Mutating a nanobody against a ribonuclease P protein

The target is the ribonuclease P protein component of Campylobacter corcagiensis: MGGLVEFSPVKSQEFSIVYEKAKKWHCDPAVVYYLASSDNKFGVIASKKIGNAVKRNRAKRVVRAAFLELKDRLKPGIYVIITRANINDMEFSSVVKSLKWSFKRLEAEK

The starting nanobody, numbered sequentially along its chain: DVQLQESGGGLVQAGGSLRLSCAASGSVDDFILMGWWRQAPGKEREFVARILINGSTKLADSVKGRFTISIDSAENTLALQMNRLKPEDTAVYYCFADEVGEYWGQGTQVTVSS

Backbone model:
Amino acid sequence: MGGLVEFSPVKSQEFSIVYEKAKKWHCDPAVVYYLASSDNKFGVIASKKIGNAVKRNRAKRVVRAAFLELKDRLKPGIYVIITRANINDMEFSSVVKSLKWSFKRLEAEK
Amino acid sequence: DVQLQESGGGLVQAGGSLRLSCAASGSVDDFILMGWWRQAPGKEREFVARILINGSTKLADSVKGRFTISIDSAENTLALQMNRLKPEDTAVYYCFADEVGEYWGQGTQVTVSS
Repeated sequence: MGGLVEFSPVKSQEFSIVYEKAKKWHCDPAVVYYLASSDNKFGVIASKKIGNAVKRNRAKRVVRAAFLELKDRLKPGIYVIITRANINDMEFSSVVKSLKWSFKRLEAEK
Repeated sequence: DVQLQESGGGLVQAGGSLRLSCAASGSVDDFILMGWWRQAPGKEREFVARILINGSTKLADSVKGRFTISIDSAENTLALQMNRLKPEDTAVYYCFADEVGEYWGQGTQVTVSS
């Protein structure tokens, strides 16, 4: 059964649990939360500091794209990424590198 | 660097109400968490209520149904509405915020007389 690792959305109440129990790491584009679990869940929260709705939606898309590049290297669990304003000033490859480092520091890589 | 300043404390009769406010030097909408903790004499600081960046709230069991936490974006303040106060609510109440660091206010005294 090889194949795609799928992640379902993190719900609002689940973020409360993640905030309280998860390991977290701060990097330039984001704050990254990881909670080990048999369920695979992923969520993105955009800070209002980023700007208007267009800028916030772009920031979320960048994080989702970076997560998709990295997800198959990750352990099972619940991932929440809160974007920071810096993300709008970063090249996509730099965002990916920062998130990959964050997952390594969180011991979330396989 | 974030500075937090509480206000609204004081002396109140049991059954009464108080509204605490916390002014922040940064935008209250940008913290991952803002909340209230309290410390009674001789006791450890304990959780009262918090609100997360996604709007989710949590209150300690001892204050559910009596206290309400909210953010006023227009005033740039965090608030705690405290109703049906009891003597055991007597404590110094501290505003707390979390983002790239943990920040505490100086505290405001709430005293509930029987």

Every structure and binding outcome here comes from computation rather than experiment.

The first mutant carries Arg50Tyr in CDR2 and is predicted to bind more tightly than the starting design. With arginine, the model cannot place the nanobody confidently. Tyr50 rests against target Ser16 and Glu20 and hydrogen-bonds to the glutamate, which may help settle the complex. This mutant becomes the running best.

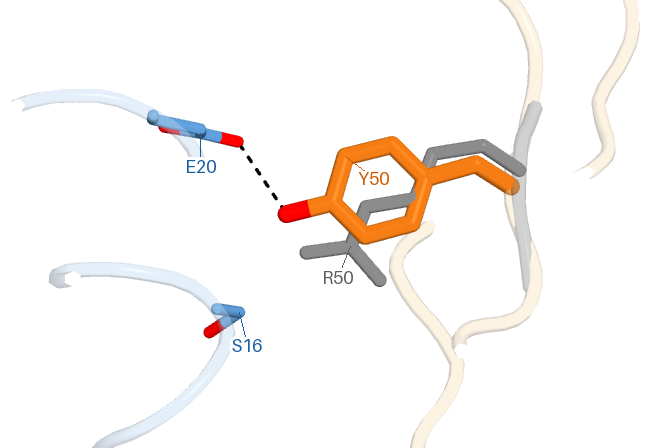
Arg50Tyr beside target Ser16 and Glu20, with the old side chain gray, the new one orange and target residues blue. The close-ups each come from a single predicted structure, whose polar contacts are dashed; the discussion ignores those that don't recur across predictions.

If Asn54Arg is engineered into CDR2, the target is expected to find the binder a far looser partner. Asn54 hydrogen-bonds to the backbone of target Ser12 and touches Ile45, whereas the mutant has no reliable placement. A long, charged side chain probably cannot reproduce that close approach. Asn54 stays.

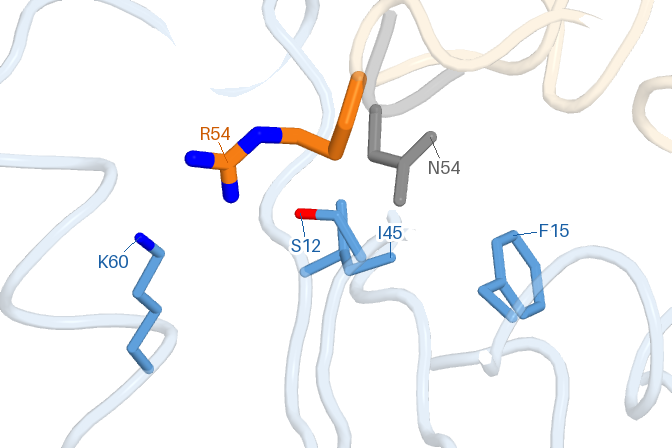
Asn54Arg with target Ser12, Phe15, Ile45 and Lys60.

Carrying Ser56Val in CDR2, the binder forms a stronger predicted interaction than the running best. Serine's hydrogen bond to the target Ser12 backbone gives way to valine packing against Ser12 and Gln13, and binder Ile32 picks up target Phe15. Packing seems worth more here than the hydrogen bond, and Val56 is kept.

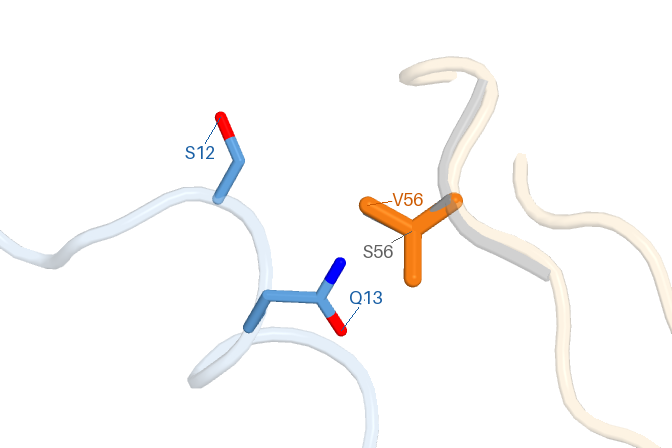
Ser56Val with target Ser12 and Gln13.

For Leu33Ala in CDR1, the model reports improved binding. Both side chains touch target Tyr19. With alanine, binder Tyr50 also reaches Tyr19 and binder Lys58 meets target Glu20, although Ile32 leaves Phe15. The smaller residue may let CDR2 settle closer to the target's helix. Ala33 is carried forward.

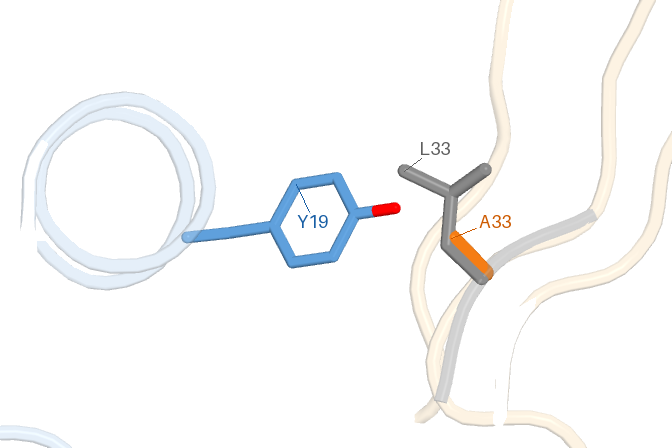
Leu33Ala with target Tyr19.

Next comes Ile32Ser in CDR1, giving a looser predicted binder than the running best. Isoleucine lies against target Tyr19, Val31, Tyr33 and Ile82, while serine offers only a hydrogen bond to Tyr33. Binder Glu99 gains a backbone hydrogen bond to target Lys24 and binder Val100 meets His26, but Lys58 loses Glu20. The gains apparently cannot repay uncovering a hydrophobic patch, so Ile32 remains.

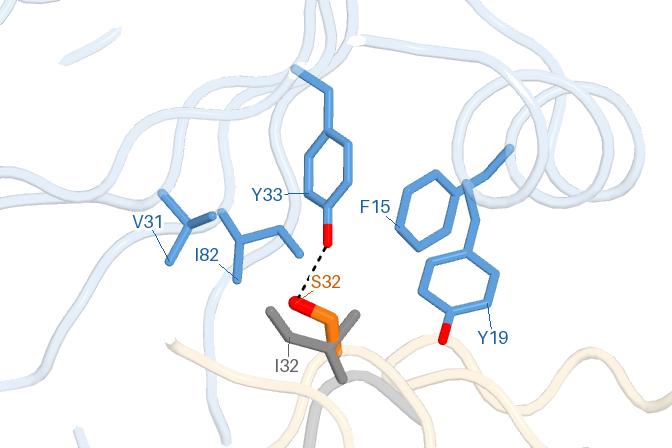
Ile32Ser with target Tyr19, Val31, Tyr33 and Ile82.

With Tyr50Trp in CDR2 and Phe96Val in CDR3, the binder is expected to be a much looser partner. Tryptophan still covers target Tyr19 and Glu20 but lacks tyrosine's hydrogen bond, and valine loses Phe96's faint contact with Tyr19. Binder Asn54 gains target Phe15, while Ile32 loses Tyr33 and Lys58 loses Glu20. Either mutation could be responsible, and neither is kept.

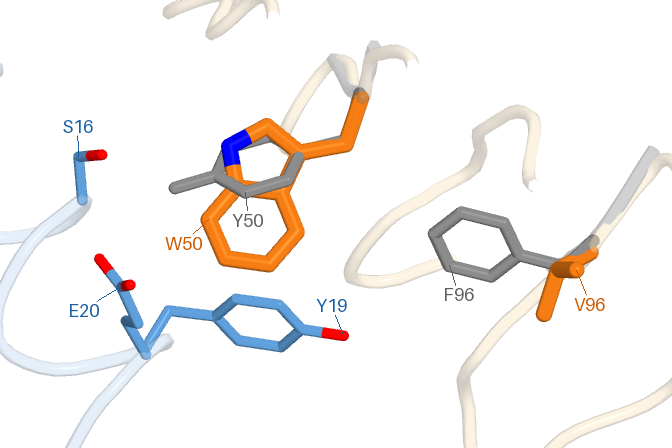
Tyr50Trp and Phe96Val with target Ser16, Tyr19 and Glu20.

Bearing Ile53Leu in CDR2, the binder has a weaker modelled interaction than the running best. Isoleucine touches target Ile45 and Ile82, but leucine reaches only Ile45. As the two are isomers, the position of the branch probably decides the fit. Ile53 is retained.

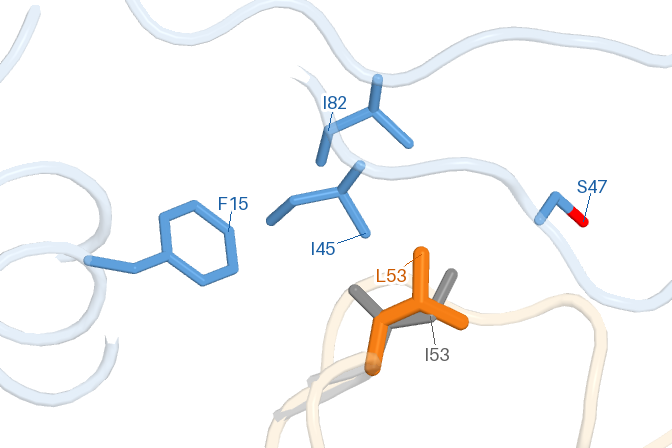
Ile53Leu with target Phe15, Ile45, Ser47 and Ile82.

The prediction for Asp98Tyr in CDR3 is severely impaired binding. Asp98 nestles against target Tyr19, hydrogen-bonds to it and forms a salt bridge with Lys24. With tyrosine, no convincing complex emerges, plausibly because the negative charge is gone and a bulky ring takes its place. The aspartate stays.

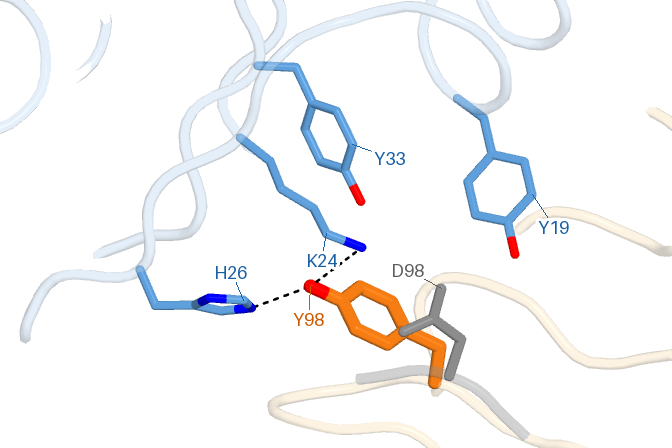
Asp98Tyr with target Tyr19, Lys24, His26 and Tyr33.

The mutation evaluated next is Tyr50Met, and the result is a looser predicted binder. Methionine keeps the packing on target Tyr19 but gives up both the packing and the hydrogen bond with Glu20. Hydrophobic contact alone appears insufficient here, and the running best is unchanged.

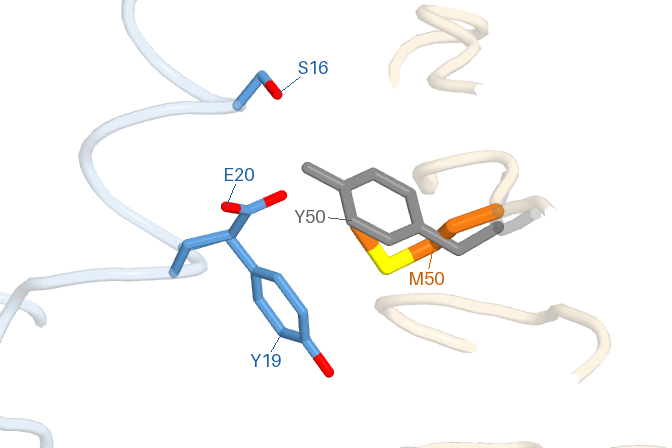
Tyr50Met with target Ser16, Tyr19 and Glu20.

If Leu52Asp is introduced into CDR2, the target is predicted to find a far looser partner. Leucine spans target Phe15, Ser16 and Tyr19, whereas aspartate touches only Phe15. Binder Ile32 and Ile53 gain Phe15, and Asn54 trades its hydrogen bond to target Ser12 for simple packing. A short, charged group likely suits this aromatic surface poorly, and Leu52 is retained.

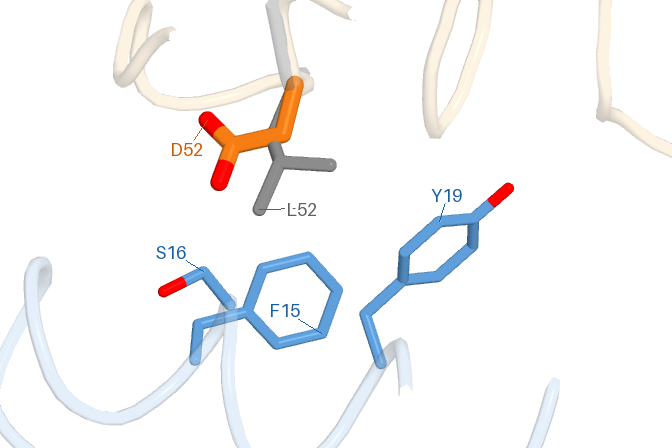
Leu52Asp with target Phe15, Ser16 and Tyr19.

Carrying Tyr50Trp and Phe96Asn, the binder forms a weaker computed interaction than the running best. Trp50 lies against target Ser16, Tyr19 and Glu20, again without the hydrogen bond. Asn96 makes no lasting contact, and binder Ile32 loses target Tyr33. Both tryptophan mutants also remove Phe96, so the costs cannot be separated. The pair is dropped.

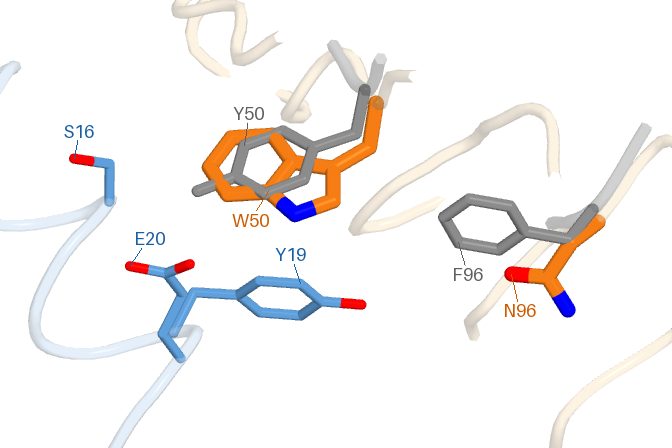
Tyr50Trp and Phe96Asn with target Ser16, Tyr19 and Glu20.

For Met34Gln in CDR1 with Val100Lys in CDR3, the model indicates improved binding. Position 34 has no persistent target contact in either form, and position 100 only grazes target His26 and Arg84 before and after. Binder Ile32 loses target Tyr33, and Tyr50 loses Tyr19. The contacts do not explain the gain, and neither mutation can be credited alone. Both join the running best.

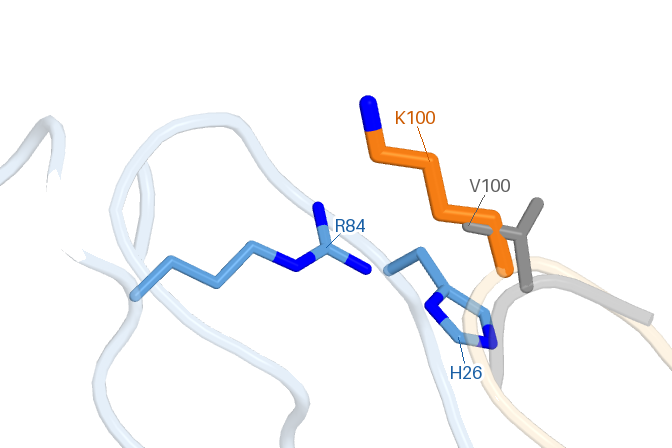
Val100Lys with target His26 and Arg84.

Now Leu52Arg and Asn54Ile are evaluated together in CDR2, yielding a much looser predicted binder. In the running best, Leu52 covers target Phe15, Ser16 and Tyr19, while Asn54 touches Phe15 and hydrogen-bonds to the Ser12 backbone. The mutant cannot be placed with confidence. Putting a charge on the aromatic surface or removing the amide could each account for this, and both are discarded.

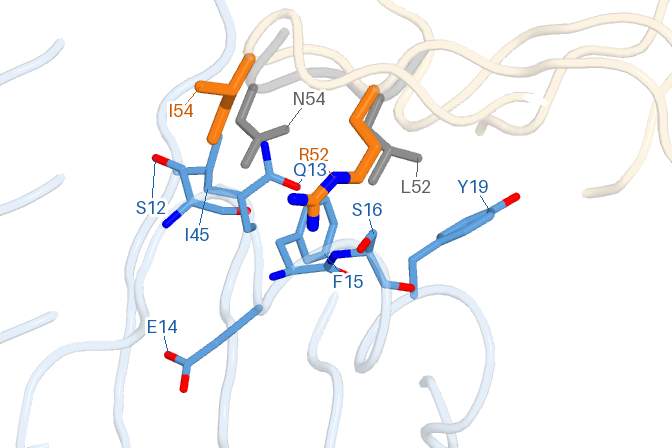
Leu52Arg and Asn54Ile, laid onto the earlier design's pose, with target Ser12, Phe15, Ser16 and Tyr19.

With Asp98Thr built in, the binder is expected to make a far looser partner. The model finds no dependable complex once aspartate's links to target Tyr19 and Lys24 are removed. Threonine is small, so bulk cannot explain both substitutions at this position, and the missing carboxylate is the likelier common cause. Asp98 remains.

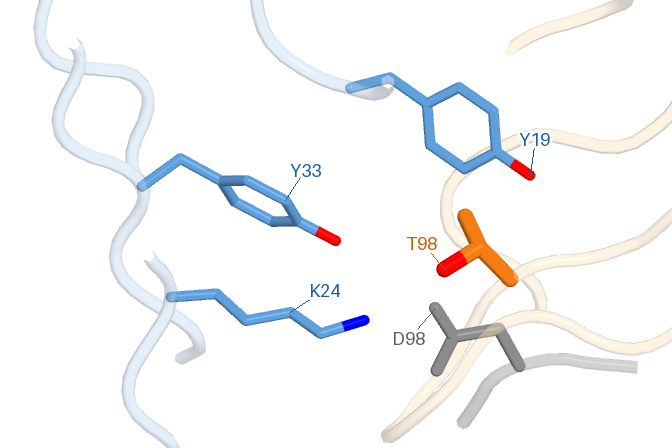
Asp98Thr with target Tyr19, Lys24 and Tyr33.

Bearing Leu52Ile, the binder has a much weaker predicted interaction than the running best. Isoleucine touches the same target residues, Phe15, Ser16 and Tyr19, and the only loss is binder Lys58's packing on target Glu20. That hardly explains so large a drop, though it may mean the site needs leucine's exact shape. Leu52 stays.

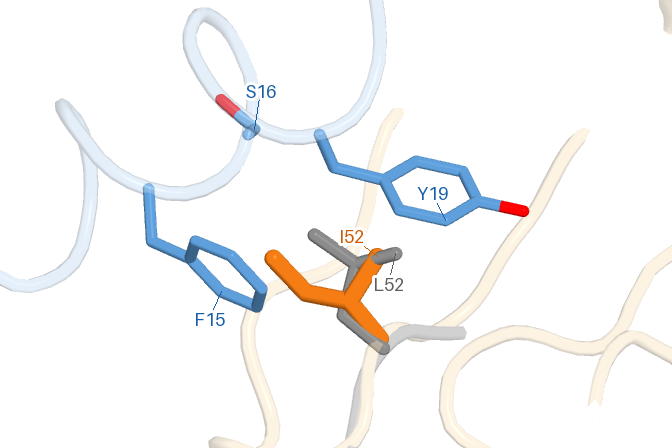
Leu52Ile with target Phe15, Ser16 and Tyr19.

The model's output for Tyr50Arg is essentially unaltered binding. Tyrosine packs against target Glu20 and hydrogen-bonds to it. Arginine forms a salt bridge with Glu20, packs against it and Tyr19, and hydrogen-bonds to Ser16, while binder Lys58 loses its packing on Glu20. The original residue thus works in this background, suggesting that tyrosine's early advantage depended on its surroundings. The running best keeps Tyr50.

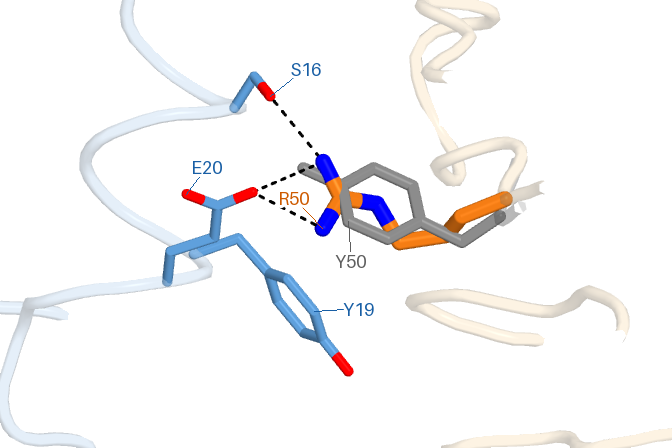
Tyr50Arg with target Ser16, Tyr19 and Glu20.

The best design overall carries Leu33Ala, Met34Gln, Arg50Tyr, Ser56Val and Val100Lys. It has a confidently modelled interface and is predicted to bind far better than the starting nanobody.

Its sequence is: DVQLQESGGGLVQAGGSLRLSCAASGSVDDFIAQGWWRQAPGKEREFVAYILINGVTKLADSVKGRFTISIDSAENTLALQMNRLKPEDTAVYYCFADEKGEYWGQGTQVTVSS

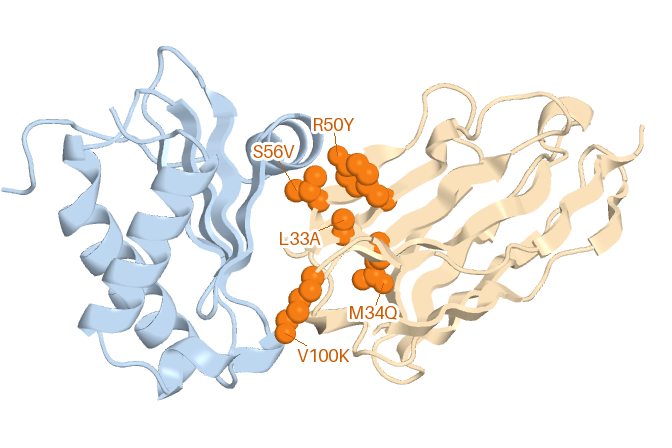
The final complex, with the target pale blue, the binder pale orange and side chains that differ from the start as orange spheres.

Along the target's helix from Ser12 to Glu20, the predictions favor leucine at binder position 52 over Phe15 and Tyr19, asparagine at 54 for the Ser12 backbone, valine at 56 and a small alanine at 33. Position 50 does best with a polar partner for target Glu20, either tyrosine or, in the final background, arginine. On the target's strands, they favor isoleucine at binder position 32 against Val31 and Ile82, isoleucine at 53 against Ile45 and Ile82, and aspartate at 98 linking Lys24 to the helix's Tyr19.

The final model also has binder Asp29 against target Lys48, Asp30 bonded to Ser47 and Lys49, and Lys58 in a salt bridge with Glu20, though no mutant tests those binder positions. Gln34 and Lys100 are supported only as a pair. The predictions argue against removing the carboxylate at 98, putting a charge at 52 or arginine at 54, using serine at 32 or methionine at 50, and treating leucine and isoleucine as interchangeable.